Substitutions in an antibody Fv against a Limosilactobacillus DUF771 domain-containing protein

Target sequence: MEATLDEQDYQTITNEVLKRIKEQYDLVPKQYKPMLISLKEFRHKYGHDKSPAWLKLYLLPKMPGVYGLNAGKGHPVRIDMEKATRWLAQHEDKVDWNKSLPQ

Starting Fv, numbered sequentially along each chain: VH: QVQLVQSGAEVKKPGASVKVSCRASGYTFTYYLISWVRQAPGQGLEWMGWIYPGGSFTDYSQKLQGRVTMTTDTSTNTVYMELRTLQSDDTAVYYCARVPQKTLYEDEEDNEFVWGQGTTVTVSS VL: DVVMTQSPLSLPVTLGQPASISCRSSQSDDDDDEPPDLNWFQQGPGQSPRRLIYKVSNRDSGVPDRFSGSGSGTDFTLKISRVEAEDVGVYYCMQSLDFRLTFGGGTKVEIK

The two are predicted to dock like this:
């Protein structure tokens, strides 16, 4: 039995493969070489010393340039300093820094 | 092939300023942070600050904040460190260094720590 | 601010014997996702420093295996298993935190 794939089949397969890859990996252009900082450095300089849990819940998911979020233990968070500071310049005053973690 | 070549020795009087250059080669200048470290005669290493040529970011040691300014010229791949209001205890060898960068992917080049040859600045009356 | 305290300040050694240098940080780099950014440098007379060890225990390229680093929390150690004449110089620990570099005061290793 012979099975053939049309152009729509190839596009569907490509999209599904990309979706599965993105579940575990961050995709970046080959020439992307930003200045990266750690979550610890971000908390101190820009994160108002909020805990990692607080930032991962309320702030980091909304920010551009955050990589390795929710990647599990042993996978450090990396933050593009330029993208993060640019976004914060526009949004920091709208963040509720006094919000409590849920119980 | 990463190389940092610094400007020549300088002799200054108290109250003057000095501007030391650090010319980078063998890599993409805007990708890597340059740190400055000085060493007074017979003493240890003292961090002064860093500059990121790929953006407009600097950070200076608390001790030198207000007296030090770091700039870049991307057309010549050169970092400058200017120290103002010199005193005798600013006499030192001044080093630039390309320091390791955090990466999304492992790259041996991004883990290199490369020093310039040092620039002797003498502040005397 | 971070303070790095090295001991001893002067370390006379006999060729072929082991040497050990201690470094204590005033501030722990307690990140469970990666090792502390704790480094060891060697500086010969009239020379720029040279990195020996990065991230506590990793030897830099070209560094002999007689050099080893260890430690955790705030306490770190550089060991030379058998001192050679070329090992004479000043050794510095350095912690990188927020790209701020804090050096220890140095340990002068001499052949006695």
């Amino acid at each position: 039995m012979e099975a053939t794939l049309d152009e729509q089949d190839y596009q569907t397969i490509t999209n599904e493969v990309l979706k599965r890859i993105k579940e575990q990996y961050d995709l970046v252009p080959k020439q992307y070489k930003p200045m990266l900082i750690s979550l610890k450095e971000f908390r101190h300089k820009y994160g108002h010393d909020k805990s990692p849990a607080w930032l991962k819940l309320y702030l980091l998911p909304k920010m551009p340039g955050v990589y390795g979020l929710n990647a599990g233990k042993g996978h450090p968070v990396r933050i593009d300093m330029e993208k993060a500071t640019r976004w914060l310049a526009q949004h920091e005053d709208k963040v509720d820094w006094n919000k409590s973690l849920p119980q | 092939q990463v190389q940092l070549v610094q400007s020549g020795a300088e002799v200054k009087k108290p109250g003057a300023s000095v501007k030391v250059s650090c010319r980078a080669s063998g890599y993409t200048f805007t990708y890597y942070l340059i740190s400055w470290v000085r060493q007074a005669p017979g003493q240890g290493l003292e961090w002064m600050g860093w500059i990121y040529p790929g953006g407009s970011f600097t950070d200076y040691s608390q001790k030198l904040q207000g007296r030090v300014t770091m700039t870049t010229d991307t057309s010549t791949n050169t970092v400058y460190m200017e120290l103002r209001t010199l005193q005798s205890d600013d006499t030192a060898v001044y080093y630039c260094a390309r320091v390791p960068q955090k990466t999304l992917y492992e790259d041996e080049e991004d883990n290199e720590f490369v020093w310039g040859q040092g620039t002797t600045v003498t502040v005397s009356s | 601010d971070v303070v790095m305290t090295q001991s001893p300040l002067s370390l006379p050694v006999t060729l072929g014997q082991p040497a050990s240098i201690s470094c204590r940080s005033s501030q722990s780099d307690d990140d469970d996702d990666e090792p502390p950014d704790l480094n060891w440098f060697q500086q010969g007379p009239g020379q720029s420093p040279r990195r020996l060890i990065y991230k506590v225990s990793n030897r830099d390229s070209g560094v002999p295996d007689r050099f080893s680093g260890s430690g955790s929390g705030t306490d770190f150690t550089l060991k030379i298993s058998r001192v050679e004449a070329e090992d004479v110089g000043v050794y510095y620990c350095m912690q990188s935190l927020d790209f701020r570099l804090t050096f220890g005061g140095g340990t002068k290793v001499e052949i006695k």

All structures and binding outcomes here are computed, and none comes from an experiment.

1. Problem: Heavy-chain Tyr31 rests against target Lys33, and heavy-chain Phe57 against Met81 and Glu82. What do Y31V and F57L do to the starting design, the first baseline? Solution: The predicted effect is negative. Val31 still reaches Lys33, but Leu57 keeps only Met81, suggesting that a ring covers this helix better.

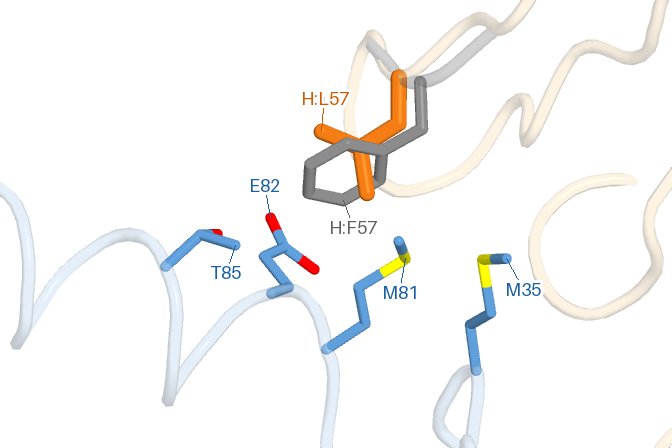
Heavy-chain F57L near target Met81 and Glu82, with the old side chain gray, the new one orange and target residues blue. In every panel, a dashed line is a polar contact in that particular model; a bond that most other predictions lack is treated as absent in the text.

2. Problem: Light-chain Glu34 forms a salt bridge with target Arg78, and light-chain Asp98 crowds the similarly charged Glu41. What follows from light-chain E34Y and D98Q, with heavy-chain Y31S and Y105L (Tyr105 has no stable contact)? Solution: The set is computed to be strongly unfavorable. No reliable binding arrangement emerges, so removal of the salt bridge is only one possible cause.

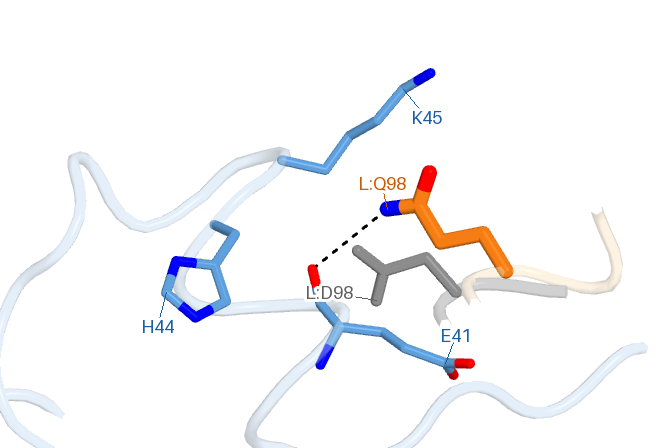
Light-chain D98Q beside target Glu41, His44 and Lys45.

3. Problem: Heavy-chain Asp110 pairs with target Lys33, and light-chain Asp29 with Lys40. How do heavy-chain Y31F and D110S fare with light-chain D29H and D98E? Solution: They are predicted to be harmless but no improvement, so the baseline stays. Phe31 keeps Lys33, and Glu98 hydrogen-bonds to Glu41 through its backbone. Both salt bridges vanish, so they may be dispensable here or offset by the other changes.

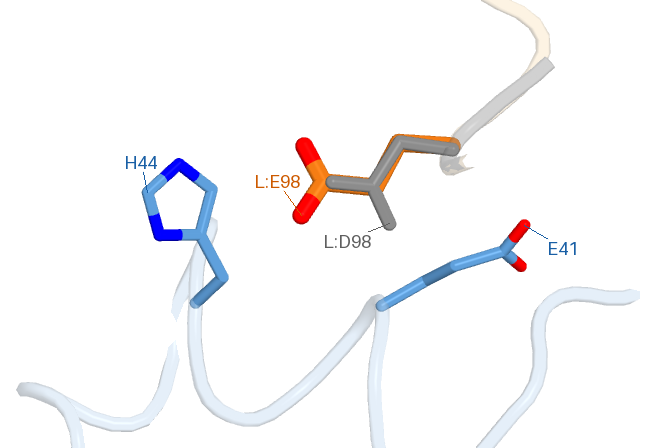
Light-chain D98E beside target Glu41 and His44.

4. Problem: Heavy-chain Lys102 lies along target Leu36, Ile37, Ser38 and Arg78, while Thr103 grazes Leu36 and Arg78. What about K102W with T103Y? Solution: The pair is predicted to be harmful. Trp102 keeps the same partners and Tyr103 reaches Lys33 and Pro34, but heavy-chain Leu104 loses Arg78. The added bulk may displace the loop.

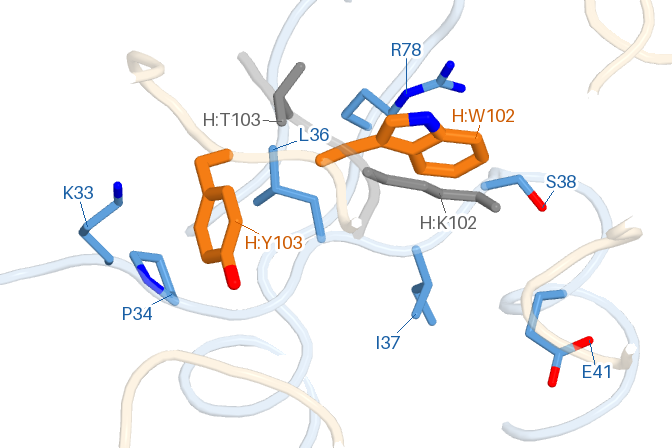
Heavy-chain K102W and T103Y near target Lys33, Pro34, Leu36 and Arg78.

5. Problem: Light-chain Asp33 touches target Pro76 and hydrogen-bonds to the Gly74 backbone. What happens when D33Q joins heavy-chain T103W, at the edge of target Leu36? Solution: The result is computed to be unfavorable. The complex is too uncertain for contacts to explain it.

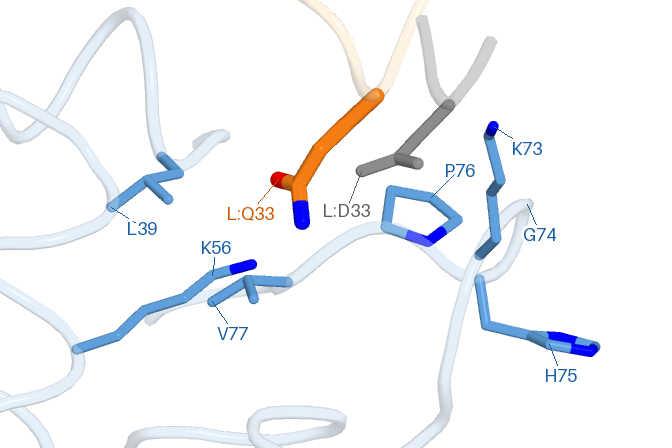
Light-chain D33Q beside target Gly74, His75 and Pro76.

6. Problem: Heavy-chain Y31L and F57L replace rings facing target Lys33 and Met81, while light-chain E34Q and D98S remove charges near Arg78 and Glu41. What is the net effect? Solution: The predicted effect is negative, with no dependable placement of the antibody. Any relief of repulsion at Glu41 is apparently outweighed.

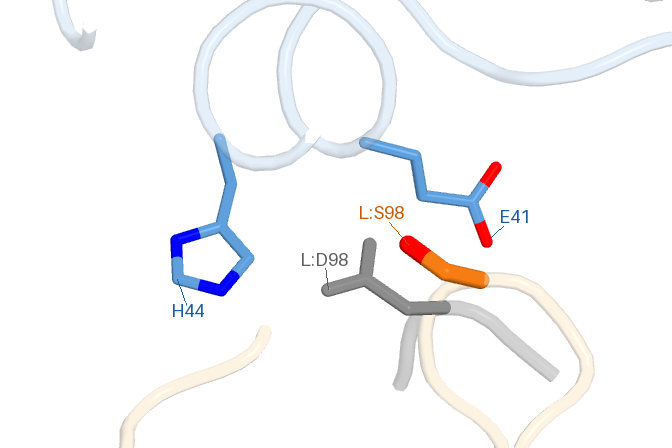
Light-chain D98S beside target Glu41 and His44.

7. Problem: Heavy-chain Asp59 brushes target Lys45, and light-chain Ser28, Asp30 and Leu97 brush Lys40. How does heavy-chain D59A fare with light-chain S28L, D30R and L97S? Solution: Together they are predicted to be harmful. The geometry is unresolved, though an arginine near Lys40 could be repelled.

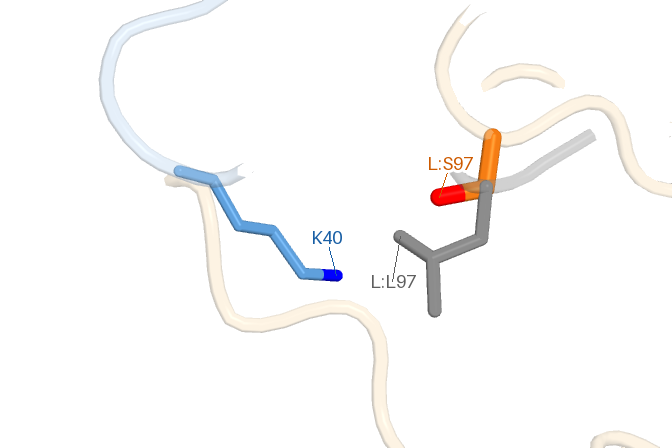
Light-chain L97S beside target Lys40.

8. Problem: Heavy-chain Gly54 skims target Glu82, which Phe57 also contacts. What comes of G54V and F57L, plus light-chain S28T and D30P near target Lys40? Solution: This combination is computed to be unfavorable, and its contacts cannot be trusted. Replacing glycine or adding proline might strain the loops.

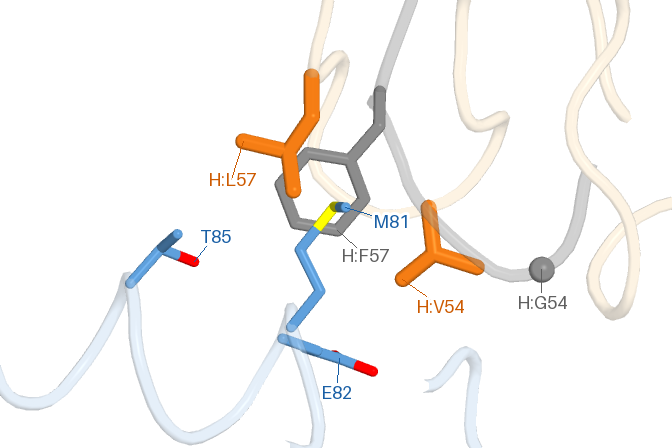
Heavy-chain F57L and G54V near target Met81, Glu82 and Thr85.

9. Problem: Heavy-chain Asp59 sits just within reach of target Lys45, and Thr103 of Leu36 and Arg78. What do D59R and T103R bring? Solution: Their predicted effect is negative. Arg59 pairs with Glu41 and Arg103 hydrogen-bonds to the Pro34 backbone, but they approach Lys45 and Lys33, respectively. Repulsion probably outweighs the gains.

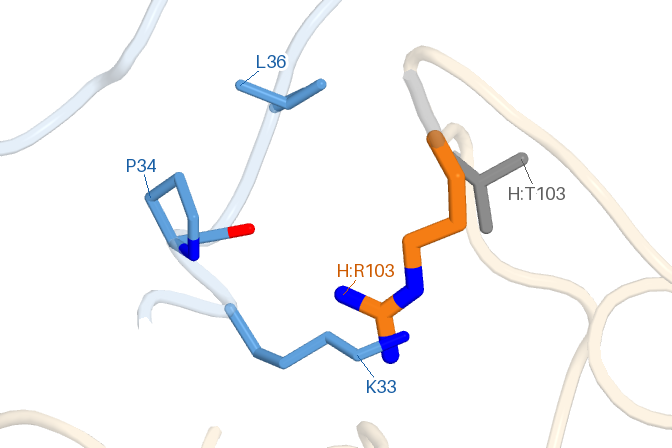
Heavy-chain T103R beside target Lys33, Pro34 and Leu36.

10. Problem: Heavy-chain Trp50 presses on target Met35, and Phe57 on Met81 and Glu82. How do W50F, F57Y and T103Y fare with light-chain S28M? Solution: They are predicted to be very harmful. No credible complex is available to explain this, though a smaller ring might cover Met35 poorly.

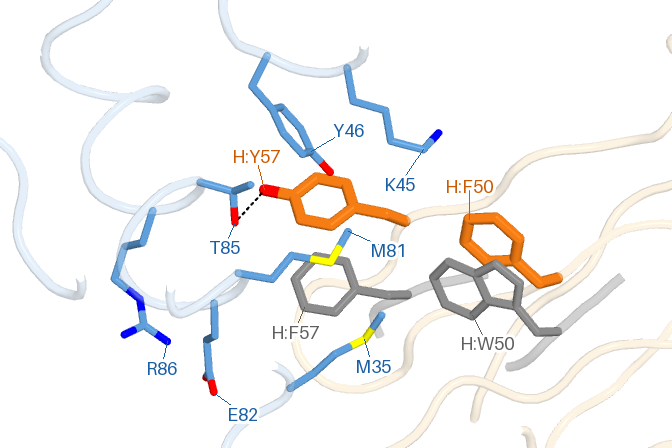
Heavy-chain F57Y and W50F near target Met35, Met81 and Glu82.

11. Problem: Light-chain Pro36 and Ser96 have no lasting target contacts, while Asp98 faces Glu41. What follows from light-chain P36W, S96K and D98L, with heavy-chain G54S near target Glu82? Solution: The predicted effect is positive, and this becomes the baseline. The antibody shifts: Trp36 meets Lys40, Lys96 grazes Glu41, and Ser54 makes no stable contact. Leu98 lies against Ile37, Glu41 and Lys45, with its backbone hydrogen-bonded to Glu41. Nonpolar packing in place of repulsion plausibly helps, although no substitution is tested alone.

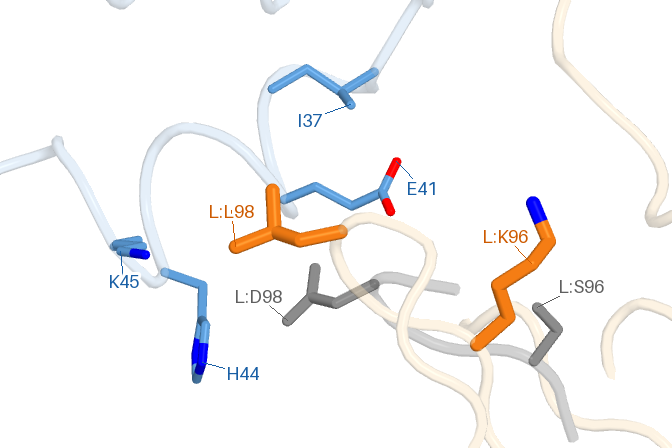
Light-chain D98L and S96K near target Ile37, Glu41, His44 and Lys45.

12. Problem: In this baseline, light-chain Gln27 hydrogen-bonds to target His44 and Leu98 touches Ile37; heavy-chain Phe57 contacts Glu82 and Asp110 pairs with Lys33. What about light-chain Q27S and L98H with heavy-chain F57R and D110E? Solution: The set is computed to be highly unfavorable. Arg57 gains a salt bridge to Glu82, but His98 loses Ile37, and Ser27 and Glu110 lose their partners. The new charge pair seemingly cannot compensate.

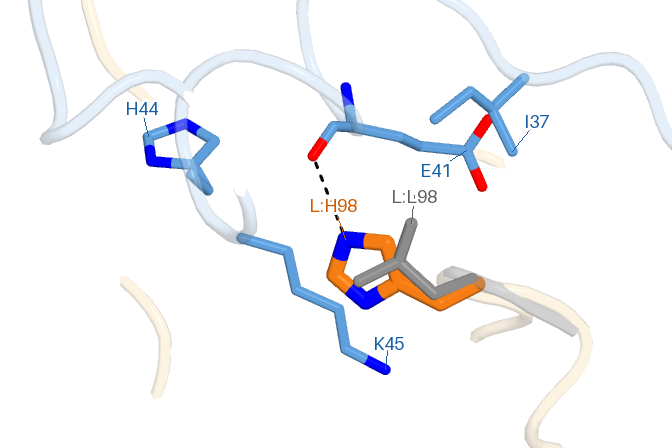
Light-chain L98H near target Ile37, Glu41, His44 and Lys45.

13. Problem: Light-chain Trp36 leans on target Lys40, and Phe99 on Met35, Ile37 and Met81. What do W36E and F99R do? Solution: The predicted effect is strongly negative. The antibody moves, Glu36 finds no partner, and Arg99 pairs with Glu41 while losing Ile37 and Met81. This patch probably needs hydrophobic cover more than complementary charge.

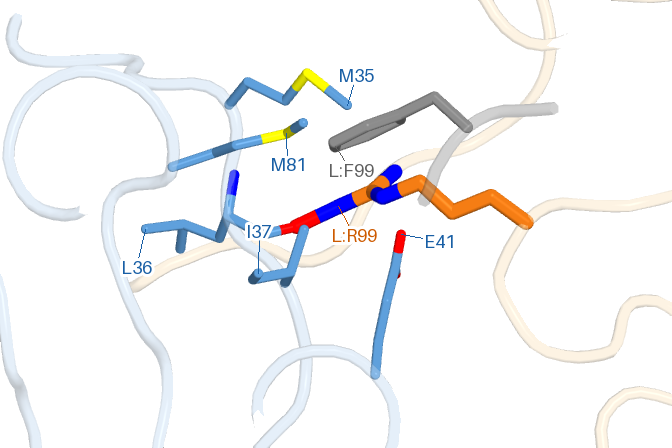
Light-chain F99R near target Met35, Ile37, Glu41 and Met81.

14. Problem: Heavy-chain Tyr32 hydrogen-bonds to target Lys33, and Lys102 now pairs with Glu41 while spanning Leu36 to Ser38. How do Y32D and K102A fare? Solution: They are predicted to be harmful. Asp32 forms a salt bridge with Lys33, but Ala102 only skims Leu36 and Arg78. Since the tryptophan design also fell short, position 102 may need a long, slender side chain.

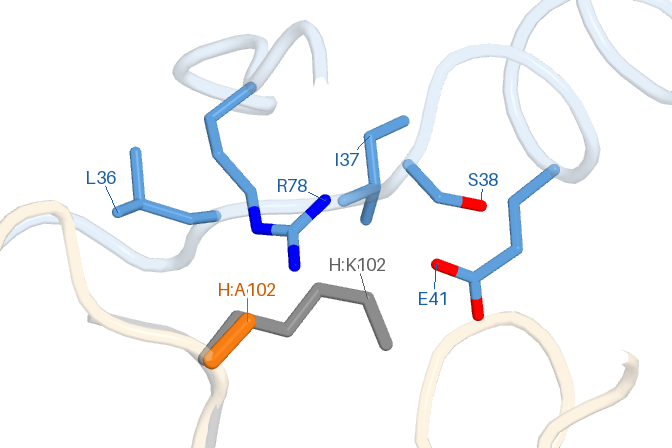
Heavy-chain K102A near target Leu36, Ile37, Ser38, Glu41 and Arg78.

15. Problem: Heavy-chain Glu106 grazes target Arg78, and Glu109 has no stable contact. What is the effect of E106N with E109D? Solution: The pair is computed to be favorable and becomes the baseline. The backbones of Asn106 and heavy-chain Thr103 now hydrogen-bond to Arg78, while Asp109 stays uninvolved. Shorter side chains may let the loop settle, despite bringing heavy-chain Lys102 near the positive charge of Arg78.

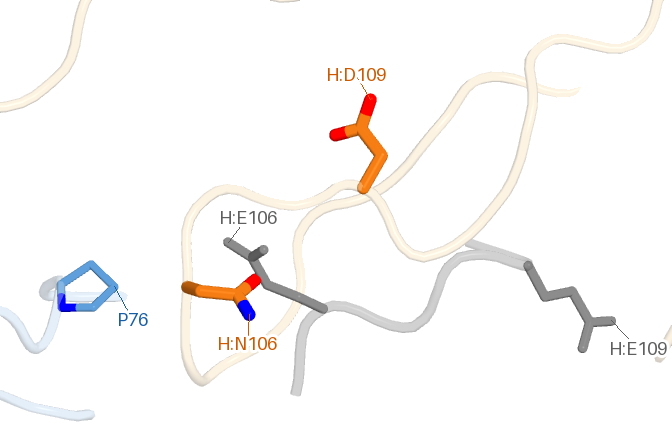
Heavy-chain E106N and E109D near target Pro76, with the old binder overlaid on the new pose.

16. Problem: Heavy-chain Tyr32 rests on target Lys33, which also pairs with Asp110. What results from Y32M and D110S? Solution: The change is predicted to be harmful. Neither new residue holds Lys33. D110S was tolerated in trial 3, so losing Tyr32, or both contacts together, may be what matters.

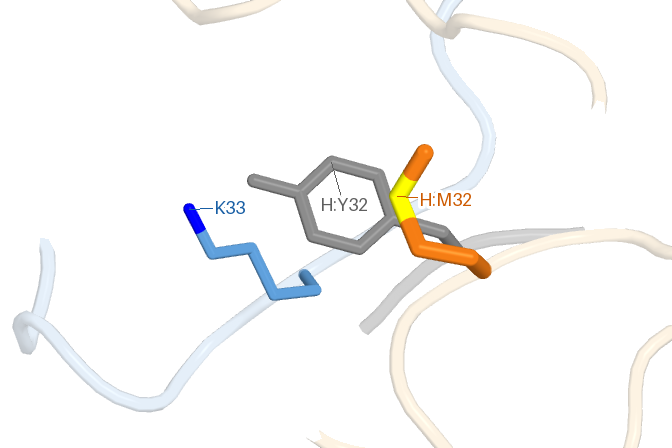
Heavy-chain Y32M beside target Lys33.

The best design comes from trial 15 and carries heavy-chain G54S, E106N and E109D with light-chain P36W, S96K and D98L. It is predicted to be far better than the start, with moderate confidence in its interface.

Final sequence: VH: QVQLVQSGAEVKKPGASVKVSCRASGYTFTYYLISWVRQAPGQGLEWMGWIYPSGSFTDYSQKLQGRVTMTTDTSTNTVYMELRTLQSDDTAVYYCARVPQKTLYNDEDDNEFVWGQGTTVTVSS VL: DVVMTQSPLSLPVTLGQPASISCRSSQSDDDDDEPWDLNWFQQGPGQSPRRLIYKVSNRDSGVPDRFSGSGSGTDFTLKISRVEAEDVGVYYCMQKLLFRLTFGGGTKVEIK

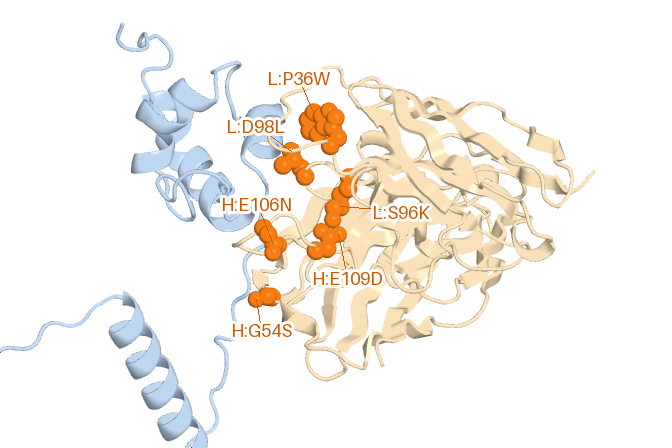
The final complex, with the target pale blue, the binder pale orange and side chains that differ from the start as orange spheres.

The predictions favor aromatic and aliphatic cover for target Met35, Ile37 and Met81, supplied by heavy-chain Leu33, Trp50, Tyr52 and Phe57 and light-chain Leu98 and Phe99. Target Leu36 suits the long lysine and the leucine at heavy-chain 102 and 104. Target Lys33 takes rings at heavy-chain 31 and 32, with Asp110 alongside. Arg78 takes backbone hydrogen bonds from heavy-chain 103 and 106, plus salt bridges from heavy-chain Asp107 and light-chain Glu34. Light-chain Trp36 covers target Lys40, and light-chain Gln27 hydrogen-bonds to His44.

The predictions argue against bulk at heavy-chain 103, replacing heavy-chain Phe57, placing arginines beside target lysines, and trading hydrophobic packing for salt bridges. Because substitutions were always combined, these preferences remain inferences.